Target, a bacterial gamma-glutamylcyclotransferase: MDNSADRLVDVFFYGLYMDPELLQSRGVTPRNPRTGVLPGYRLRIGRMATLLRVPHGEAHGIVYALTHEELNSLYWGAGLDAYVAEPVTVRTSADGSVAALCCNLLVPPDDEEENPAYLGKLNQCMTRLGLPLPGL

Starting binder, a nanobody numbered sequentially along its chain: QVQLQESGGGLVQSGGSLRLSCAASRNSVIFLVMGWYRQAPGNQRELVASINIDGRALYVDSVKGRFTISRDIAENTVYLQMNSLNPEDTAVYYCKGVTFDSYYLYDYWGKGTQVTVSS

A model of the two together, with the target as the first chain:
Amino acid sequence: MDNSADRLVDVFFYGLYMDPELLQSRGVTPRNPRTGVLPGYRLRIGRMATLLRVPHGEAHGIVYALTHEELNSLYWGAGLDAYVAEPVTVRTSADGSVAALCCNLLVPPDDEEENPAYLGKLNQCMTRLGLPLPGL
Amino acid sequence: QVQLQESGGGLVQSGGSLRLSCAASRNSVIFLVMGWYRQAPGNQRELVASINIDGRALYVDSVKGRFTISRDIAENTVYLQMNSLNPEDTAVYYCKGVTFDSYYLYDYWGKGTQVTVSS
Repeated sequence: MDNSADRLVDVFFYGLYMDPELLQSRGVTPRNPRTGVLPGYRLRIGRMATLLRVPHGEAHGIVYALTHEELNSLYWGAGLDAYVAEPVTVRTSADGSVAALCCNLLVPPDDEEENPAYLGKLNQCMTRLGLPLPGL
Repeated sequence: QVQLQESGGGLVQSGGSLRLSCAASRNSVIFLVMGWYRQAPGNQRELVASINIDGRALYVDSVKGRFTISRDIAENTVYLQMNSLNPEDTAVYYCKGVTFDSYYLYDYWGKGTQVTVSS
């Protein structure tokens, strides 16, 4: 029987959780990395980051395989209760895609919110992973 | 440990072409990303182009349309075809690779190869 607490789920990360050292500092083991693109979304960074559904948008990030307990510890177990998990299909290669969970805010940051420190760290992480910088 | 070795640099006239190669010392190392950076005297090292394991390439705007990055997964080698070179392309070109091993990212740099474009 395959139903256990060790069952893995693919999670698409688009923010600072793309950094596997940050995940490990939170007790999360980031498995099976696959960079990818999520069509129909665009990154918004305020106090916290989220993807917004936008026609013709693209969001770039990385998929890791996590346990469900690990995913909970990054969001709800950490008090980030405003996030919801959504199912998405991530393109990970020219011919490949994976079903993943993507955690987003249903109430996006106010238009005036900015977070240059977050963006600076994100740009470093995205450059290291060979991802396009998020033209915000 | 893996080593990255660049080749193909040199002196070329403006409008000319060069092809850089960068080979990893071991084929067993998997790079999530390989790329080329360059550094001209007095400047910071800057990204030129990168290519991820899926084959998706990125280019800085100043080289887009003139440079083509590619990689040979089986030979663990990355290439940079540089066409329509101009003097502003003069720099030391560095190969970079990024691996994921035991849940950490590791950066590897080559020693660099000089590219000089005469006017």

The site spans the target's helical residues Pro20, Glu21, Gln24, Arg128 and Leu129, with neighbouring loops and strands. The binder's CDR3 covers these helices and the Pro30 loop, CDR2 reaches Thr92 and Gly130 to Pro132, and CDR1 touches Leu129 and Gly130. All structures and binding changes here are computed, with nothing measured in the lab.

## Mutant 1: positions 52 and 53

Combining p.Asn52Leu and p.Ile53Asp in the binder is expected to lower affinity sharply. In the starting design, Asn52 only grazes target Thr35 and Ile53 has no stable partner. The mutant yields no reliable pose, so contacts cannot explain the loss. The start remains the incumbent.

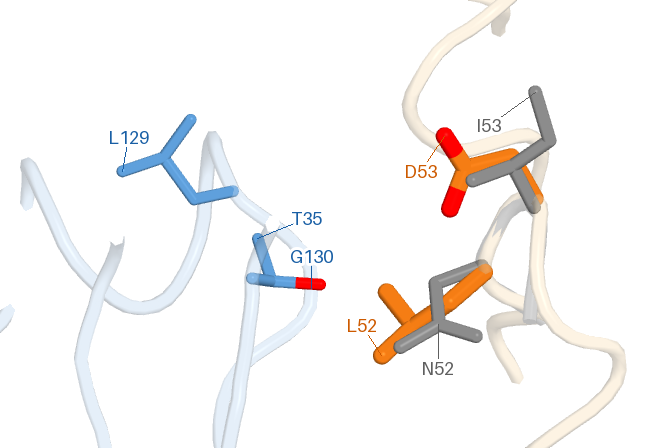
Mutations p.Asn52Leu and p.Ile53Asp overlaid on the earlier pose near Thr35, Leu129 and Gly130, with old side chains gray, new ones orange and target residues blue. Each close-up shows one of several predicted models, with close polar atoms joined by dashes; only those that persist from model to model count as bonds in the text.

## Mutant 2: positions 53 and 98

I'd call p.Ile53Asp with p.Val98Leu a predicted winner for binding. Asp53 hydrogen-bonds to the side chain and backbone of target Thr35, which isoleucine cannot do. Leu98 rests against target Arg128 and Leu129, where the shorter valine only brushed Arg128. Binder Asn52 gains hydrogen bonds to the target's Leu129 and Gly130 backbone. Since Asp53 is accommodated here, Leu52 looks like the earlier liability. Both mutations carry forward.

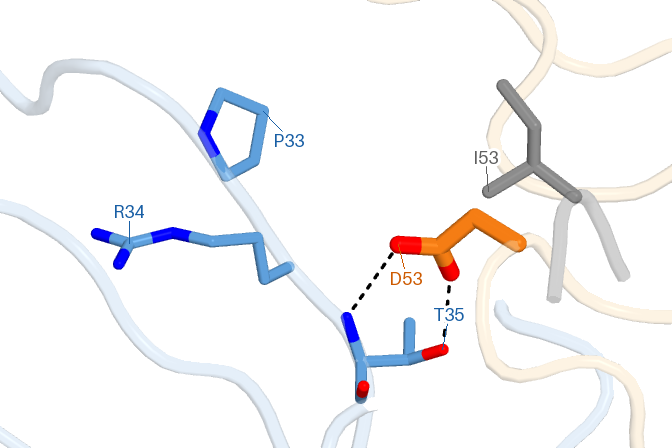
Mutation p.Ile53Asp beside target Pro33, Arg34 and Thr35.

## Mutant 3: positions 54, 104 and 105

With p.Asp54Asn, p.Tyr104Leu and p.Leu105Phe, predicted binding improves. Asn54 keeps aspartate's contacts with target Thr35 and Thr92, without the charge. Leu104 retains target Glu21 but releases Gln24. Phe105 gives up a backbone hydrogen bond to target Arg128 and adds Leu129 to its packing on Pro20 and Arg128. An aromatic ring plausibly suits this largely nonpolar patch, but credit cannot be divided. All three join the incumbent.

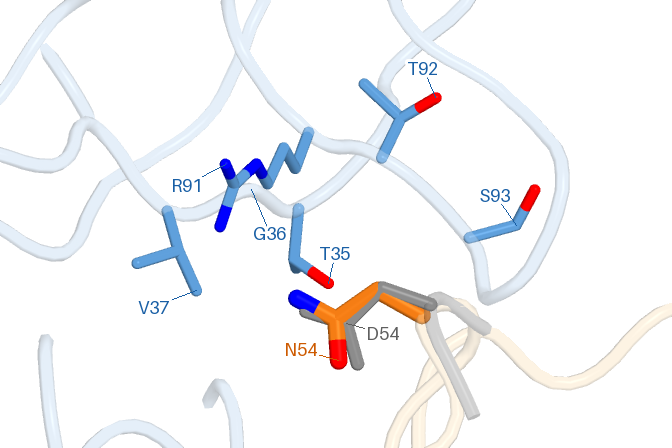
Mutation p.Asp54Asn among target Thr35, Gly36, Thr92 and Ser93.

## Mutant 4: positions 100 and 107

The p.Phe100Met, p.Asp107Glu mutant is modelled as a worse binder than the incumbent. Met100 touches the same target residues as phenylalanine (Pro20, Pro30, Pro33 and Tyr64), and Glu107 preserves the salt bridge to target Arg128. Binder Leu32 loses target Thr35, but the contacts explain little. Both replacements are more flexible, which may carry a cost. Neither is kept.

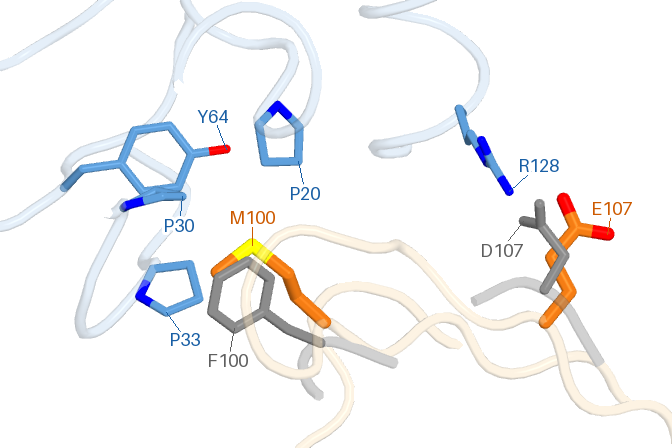
Mutations p.Phe100Met and p.Asp107Glu with target Pro20, Pro30, Pro33, Tyr64 and Arg128.

## Mutant 5: positions 98 and 105

Together, p.Leu98Met and p.Phe105Gln are expected to reduce affinity greatly. Leu98 packs against target Arg128, and Phe105 against Pro20, Arg128 and Leu129; their replacements make only glancing contact. Binder Leu58 also loses target Leu131 and Pro132. A polar amide probably covers this patch poorly, although methionine may share the blame. The incumbent stays.

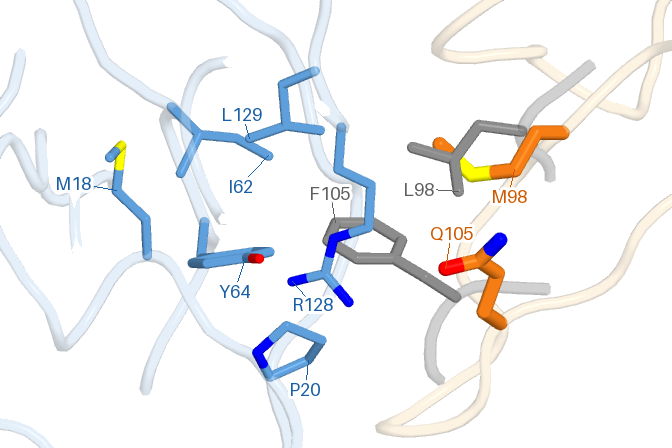
Mutations p.Phe105Gln and p.Leu98Met near target Pro20, Arg128 and Leu129.

## Mutant 6: positions 32 and 53

I'd rate p.Leu32Ile with p.Asp53Arg a heavy predicted loser for binding. Both positions let go of target Thr35: Ile32 has no lasting contact, and Arg53 trades aspartate's hydrogen bonds for a brush with target Pro33. The pose shifts, and binder Asn54 loses Thr35 and Thr92. A long cation seems a poor substitute for a compact hydrogen-bond acceptor. Both mutations are dropped.

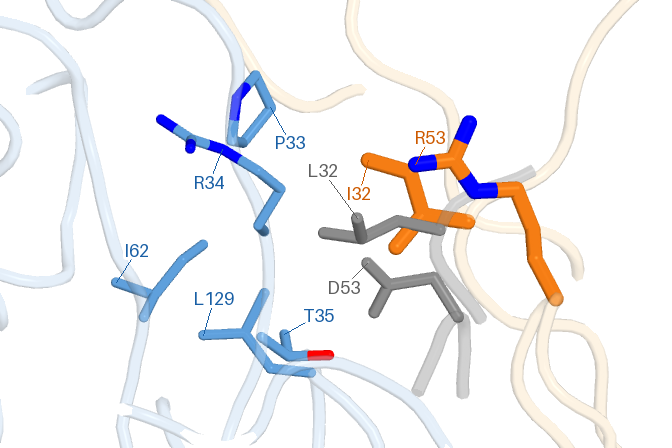
Mutations p.Asp53Arg and p.Leu32Ile around target Pro33, Arg34 and Thr35.

## Mutant 7: positions 56, 58 and 107

With p.Arg56Lys, p.Leu58Val and p.Asp107Gln, modelled binding deteriorates badly. Lys56 touches target His60 and Pro132 but lacks arginine's salt bridge to target Glu58. Binder Val58 keeps only Pro132 from leucine's contacts with target Gly130 to Pro132. Neutral Gln107 loses the salt bridge to target Arg128. Any of these losses could matter, and the incumbent stands.

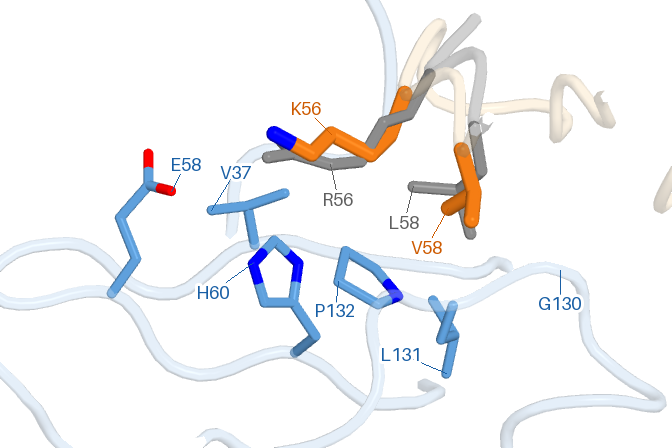
Mutations p.Leu58Val and p.Arg56Lys facing target Glu58, His60, Leu131 and Pro132.

## Mutant 8: positions 56 and 58

The p.Arg56Thr, p.Leu58Val mutant is predicted to bind better than the incumbent. Thr56 retains target Pro132 without arginine's salt bridge, and Val58 sits against target Leu131 and Pro132. Binder Asn52 regains a hydrogen bond to the target's Leu129 backbone, so smaller side chains may let CDR2 settle better. Valine and the missing bridge are evidently tolerable, which points to Gln107 in mutant 7, without clearing Lys56. Both mutations carry forward.

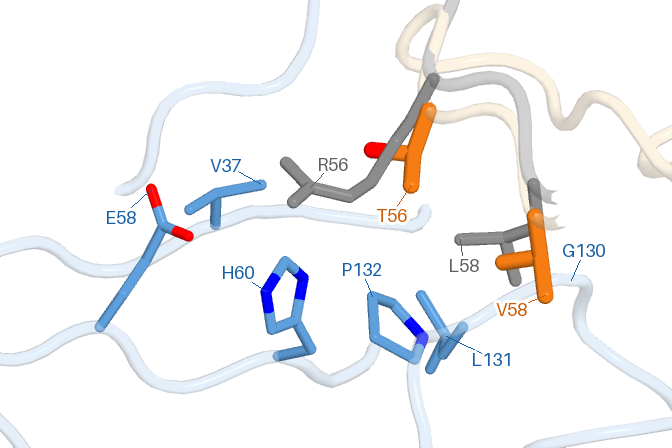
Mutations p.Leu58Val and p.Arg56Thr facing target Glu58, Leu131 and Pro132.

## Mutant 9: positions 53 and 56

Introducing p.Asp53Glu and p.Thr56Asp is expected to lower affinity. Glu53 loses the hydrogen bonds to target Thr35, and Asp56 leaves target Pro132. The hydrogen bonds from binder Asn52 and Asn54 go too. Glutamate preserves the charge at 53, so reach may matter there, while a carboxylate at 56 is an unlikely partner for proline. Neither is retained.

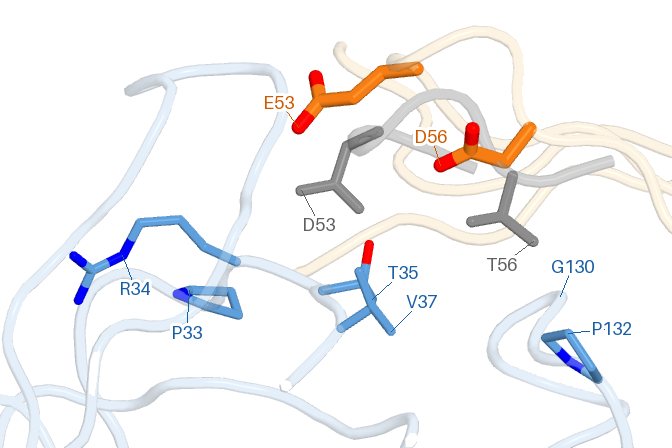
Mutations p.Asp53Glu and p.Thr56Asp with target Thr35, Val37 and Pro132.

## Mutant 10: positions 54, 100 and 107

I'd call the combination of p.Asn54Leu, p.Phe100Trp and p.Asp107Glu a predicted loser for binding. Leu54 adds target Val37 and Ser93 but forfeits asparagine's hydrogen bond to Thr35. Trp100 reaches no new partners, and Glu107 still pairs with target Arg128. The lost hydrogen bond is one possible cause; Glu107, shared with mutant 4, is another. The incumbent is unchanged.

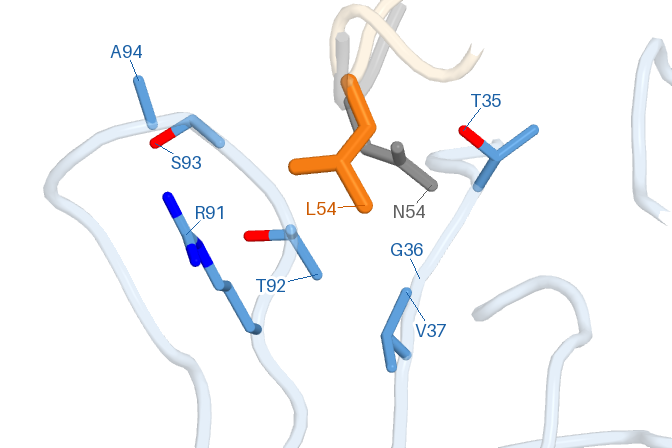
Mutation p.Asn54Leu between target Thr35 to Val37 and Arg91 to Ala94.

## Mutant 11: positions 50 and 98

For p.Ser50Tyr with p.Leu98Arg, computed binding falls steeply. Tyr50 presses on target Gly130, which serine scarcely reaches. Arg98 replaces leucine's packing on target Arg128 with a hydrogen bond to its backbone. The pose moves, and binder Val33 and Asn52 lose contacts with target Leu129. Crowding at 50 or like charges at 98 could be responsible. Both mutations are discarded.

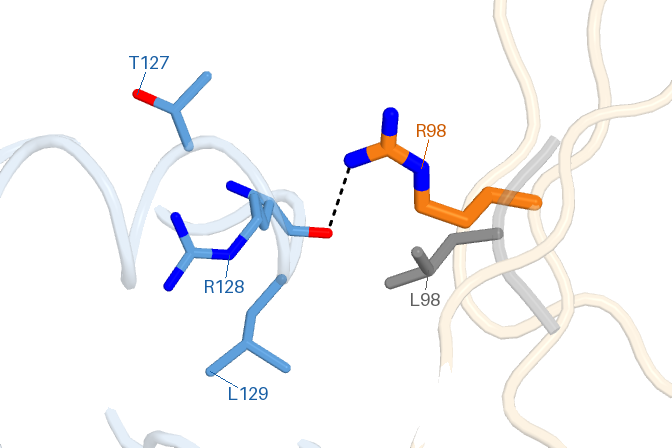
Mutation p.Leu98Arg beside target Thr127, Arg128 and Leu129.

## Mutant 12: positions 58 and 98

The p.Val58Ile, p.Leu98Glu mutant is predicted to bind far worse than the incumbent. Val58 packs on target Leu131 and Pro132, and Leu98 on Arg128, but the mutant has no trustworthy pose to compare. Since both leucine and valine are accommodated at 58, I suspect the charge at 98 more, despite the nearby arginine. The incumbent remains.

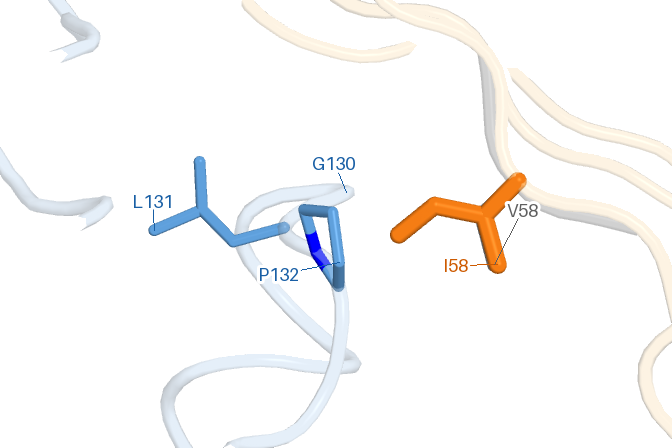
Mutation p.Val58Ile overlaid on the earlier pose beside target Gly130, Leu131 and Pro132.

## Mutant 13: positions 96 and 103

Pairing p.Lys96Asp with p.Tyr103Ser is expected to weaken affinity severely. Lys96 only skims target Arg128, and Asp96 forms no salt bridge with it. Tyr103 lies on target Thr29 and Pro30, with its backbone hydrogen-bonded to Gln24. Ser103 keeps Pro30 and bonds to its backbone but loses the other two. The missing ring may matter, as may the charge reversal. Neither mutation is kept.

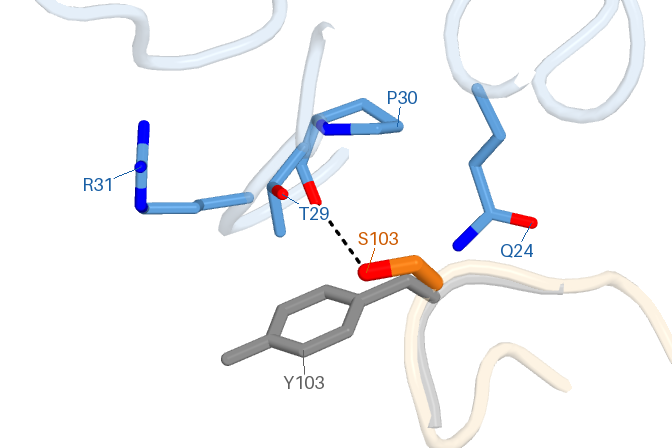
Mutation p.Tyr103Ser near target Gln24, Thr29 and Pro30.

## Mutant 14: positions 52 and 103

I'd judge p.Asn52Leu with p.Tyr103Gly a major predicted loser for binding. Leu52 touches target Thr35 and Leu131 but cannot reproduce asparagine's hydrogen bonds to the Leu129 and Gly130 backbone. Gly103 preserves the backbone bond to target Gln24 while uncovering Thr29 and Pro30. These losses echo mutants 1 and 13, though neither mutation is isolated. The incumbent holds.

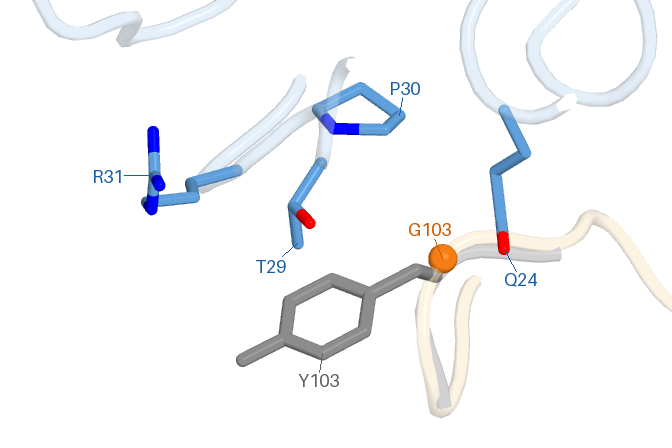
Mutation p.Tyr103Gly near target Gln24, Thr29 and Pro30.

## Mutant 15: positions 32, 53 and 102

With p.Leu32Ala, p.Asp53Asn and p.Ser102Asp, predicted binding deteriorates sharply. Ala32 and Asn53 both lose target Thr35, as does binder Asn54. Asp102, like serine, hardly meets target Gln24. Asparagine matches aspartate's size, so the carboxylate itself may matter, though removing Leu32's bulk could also loosen this region. None is adopted.

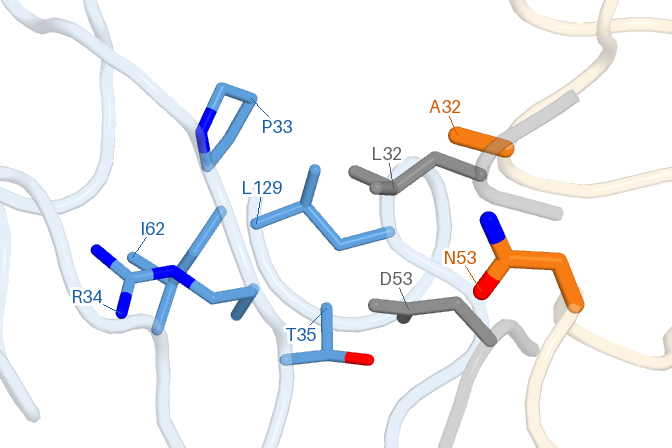
Mutations p.Asp53Asn and p.Leu32Ala around target Pro33, Arg34 and Thr35.

## What the predictions favor

The best design is mutant 8, which has a confidently modelled interface and is predicted to bind far better than the start. It carries p.Ile53Asp, p.Asp54Asn, p.Arg56Thr, p.Leu58Val, p.Val98Leu, p.Tyr104Leu and p.Leu105Phe.

Final sequence: QVQLQESGGGLVQSGGSLRLSCAASRNSVIFLVMGWYRQAPGNQRELVASINDNGTAVYVDSVKGRFTISRDIAENTVYLQMNSLNPEDTAVYYCKGLTFDSYLFYDYWGKGTQVTVSS

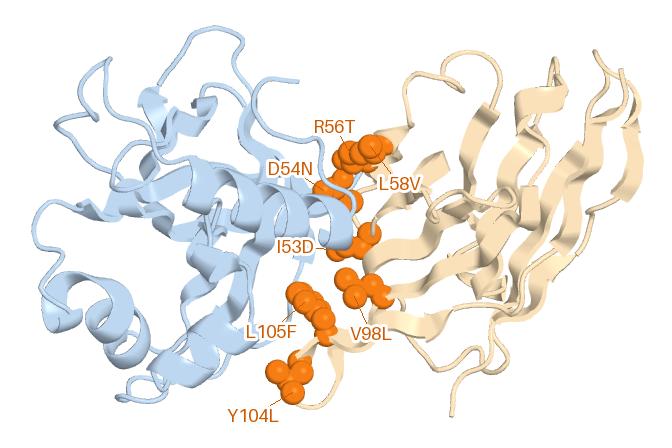
The final complex, with the target pale blue, the binder pale orange and side chains that differ from the start as orange spheres.

Every mutant changes several residues, so these preferences are inferences. In CDR2, the predictions favor short polar side chains: Asp53 and Asn54 hydrogen-bonding to target Thr35, with binder Leu32 packed alongside, and Asn52 bonding to the target's Leu129 and Gly130 backbone. Compact, uncharged Thr56 and Val58 suit target Pro132.

In CDR3, they favor aromatic rings against the target's prolines: Phe100 on Pro20, Pro30, Pro33 and Tyr64, Tyr103 on Thr29 and Pro30, and Phe105 on Pro20 and Leu129. Target Arg128 is best met by nonpolar packing from Leu98 and a salt bridge from Asp107.

They disfavor leucine at binder position 52, longer or neutral residues at 53 and 107, charge at 98, small residues at 103 and glutamine at 105. Even conservative swaps that preserve the same partners can lower predicted affinity.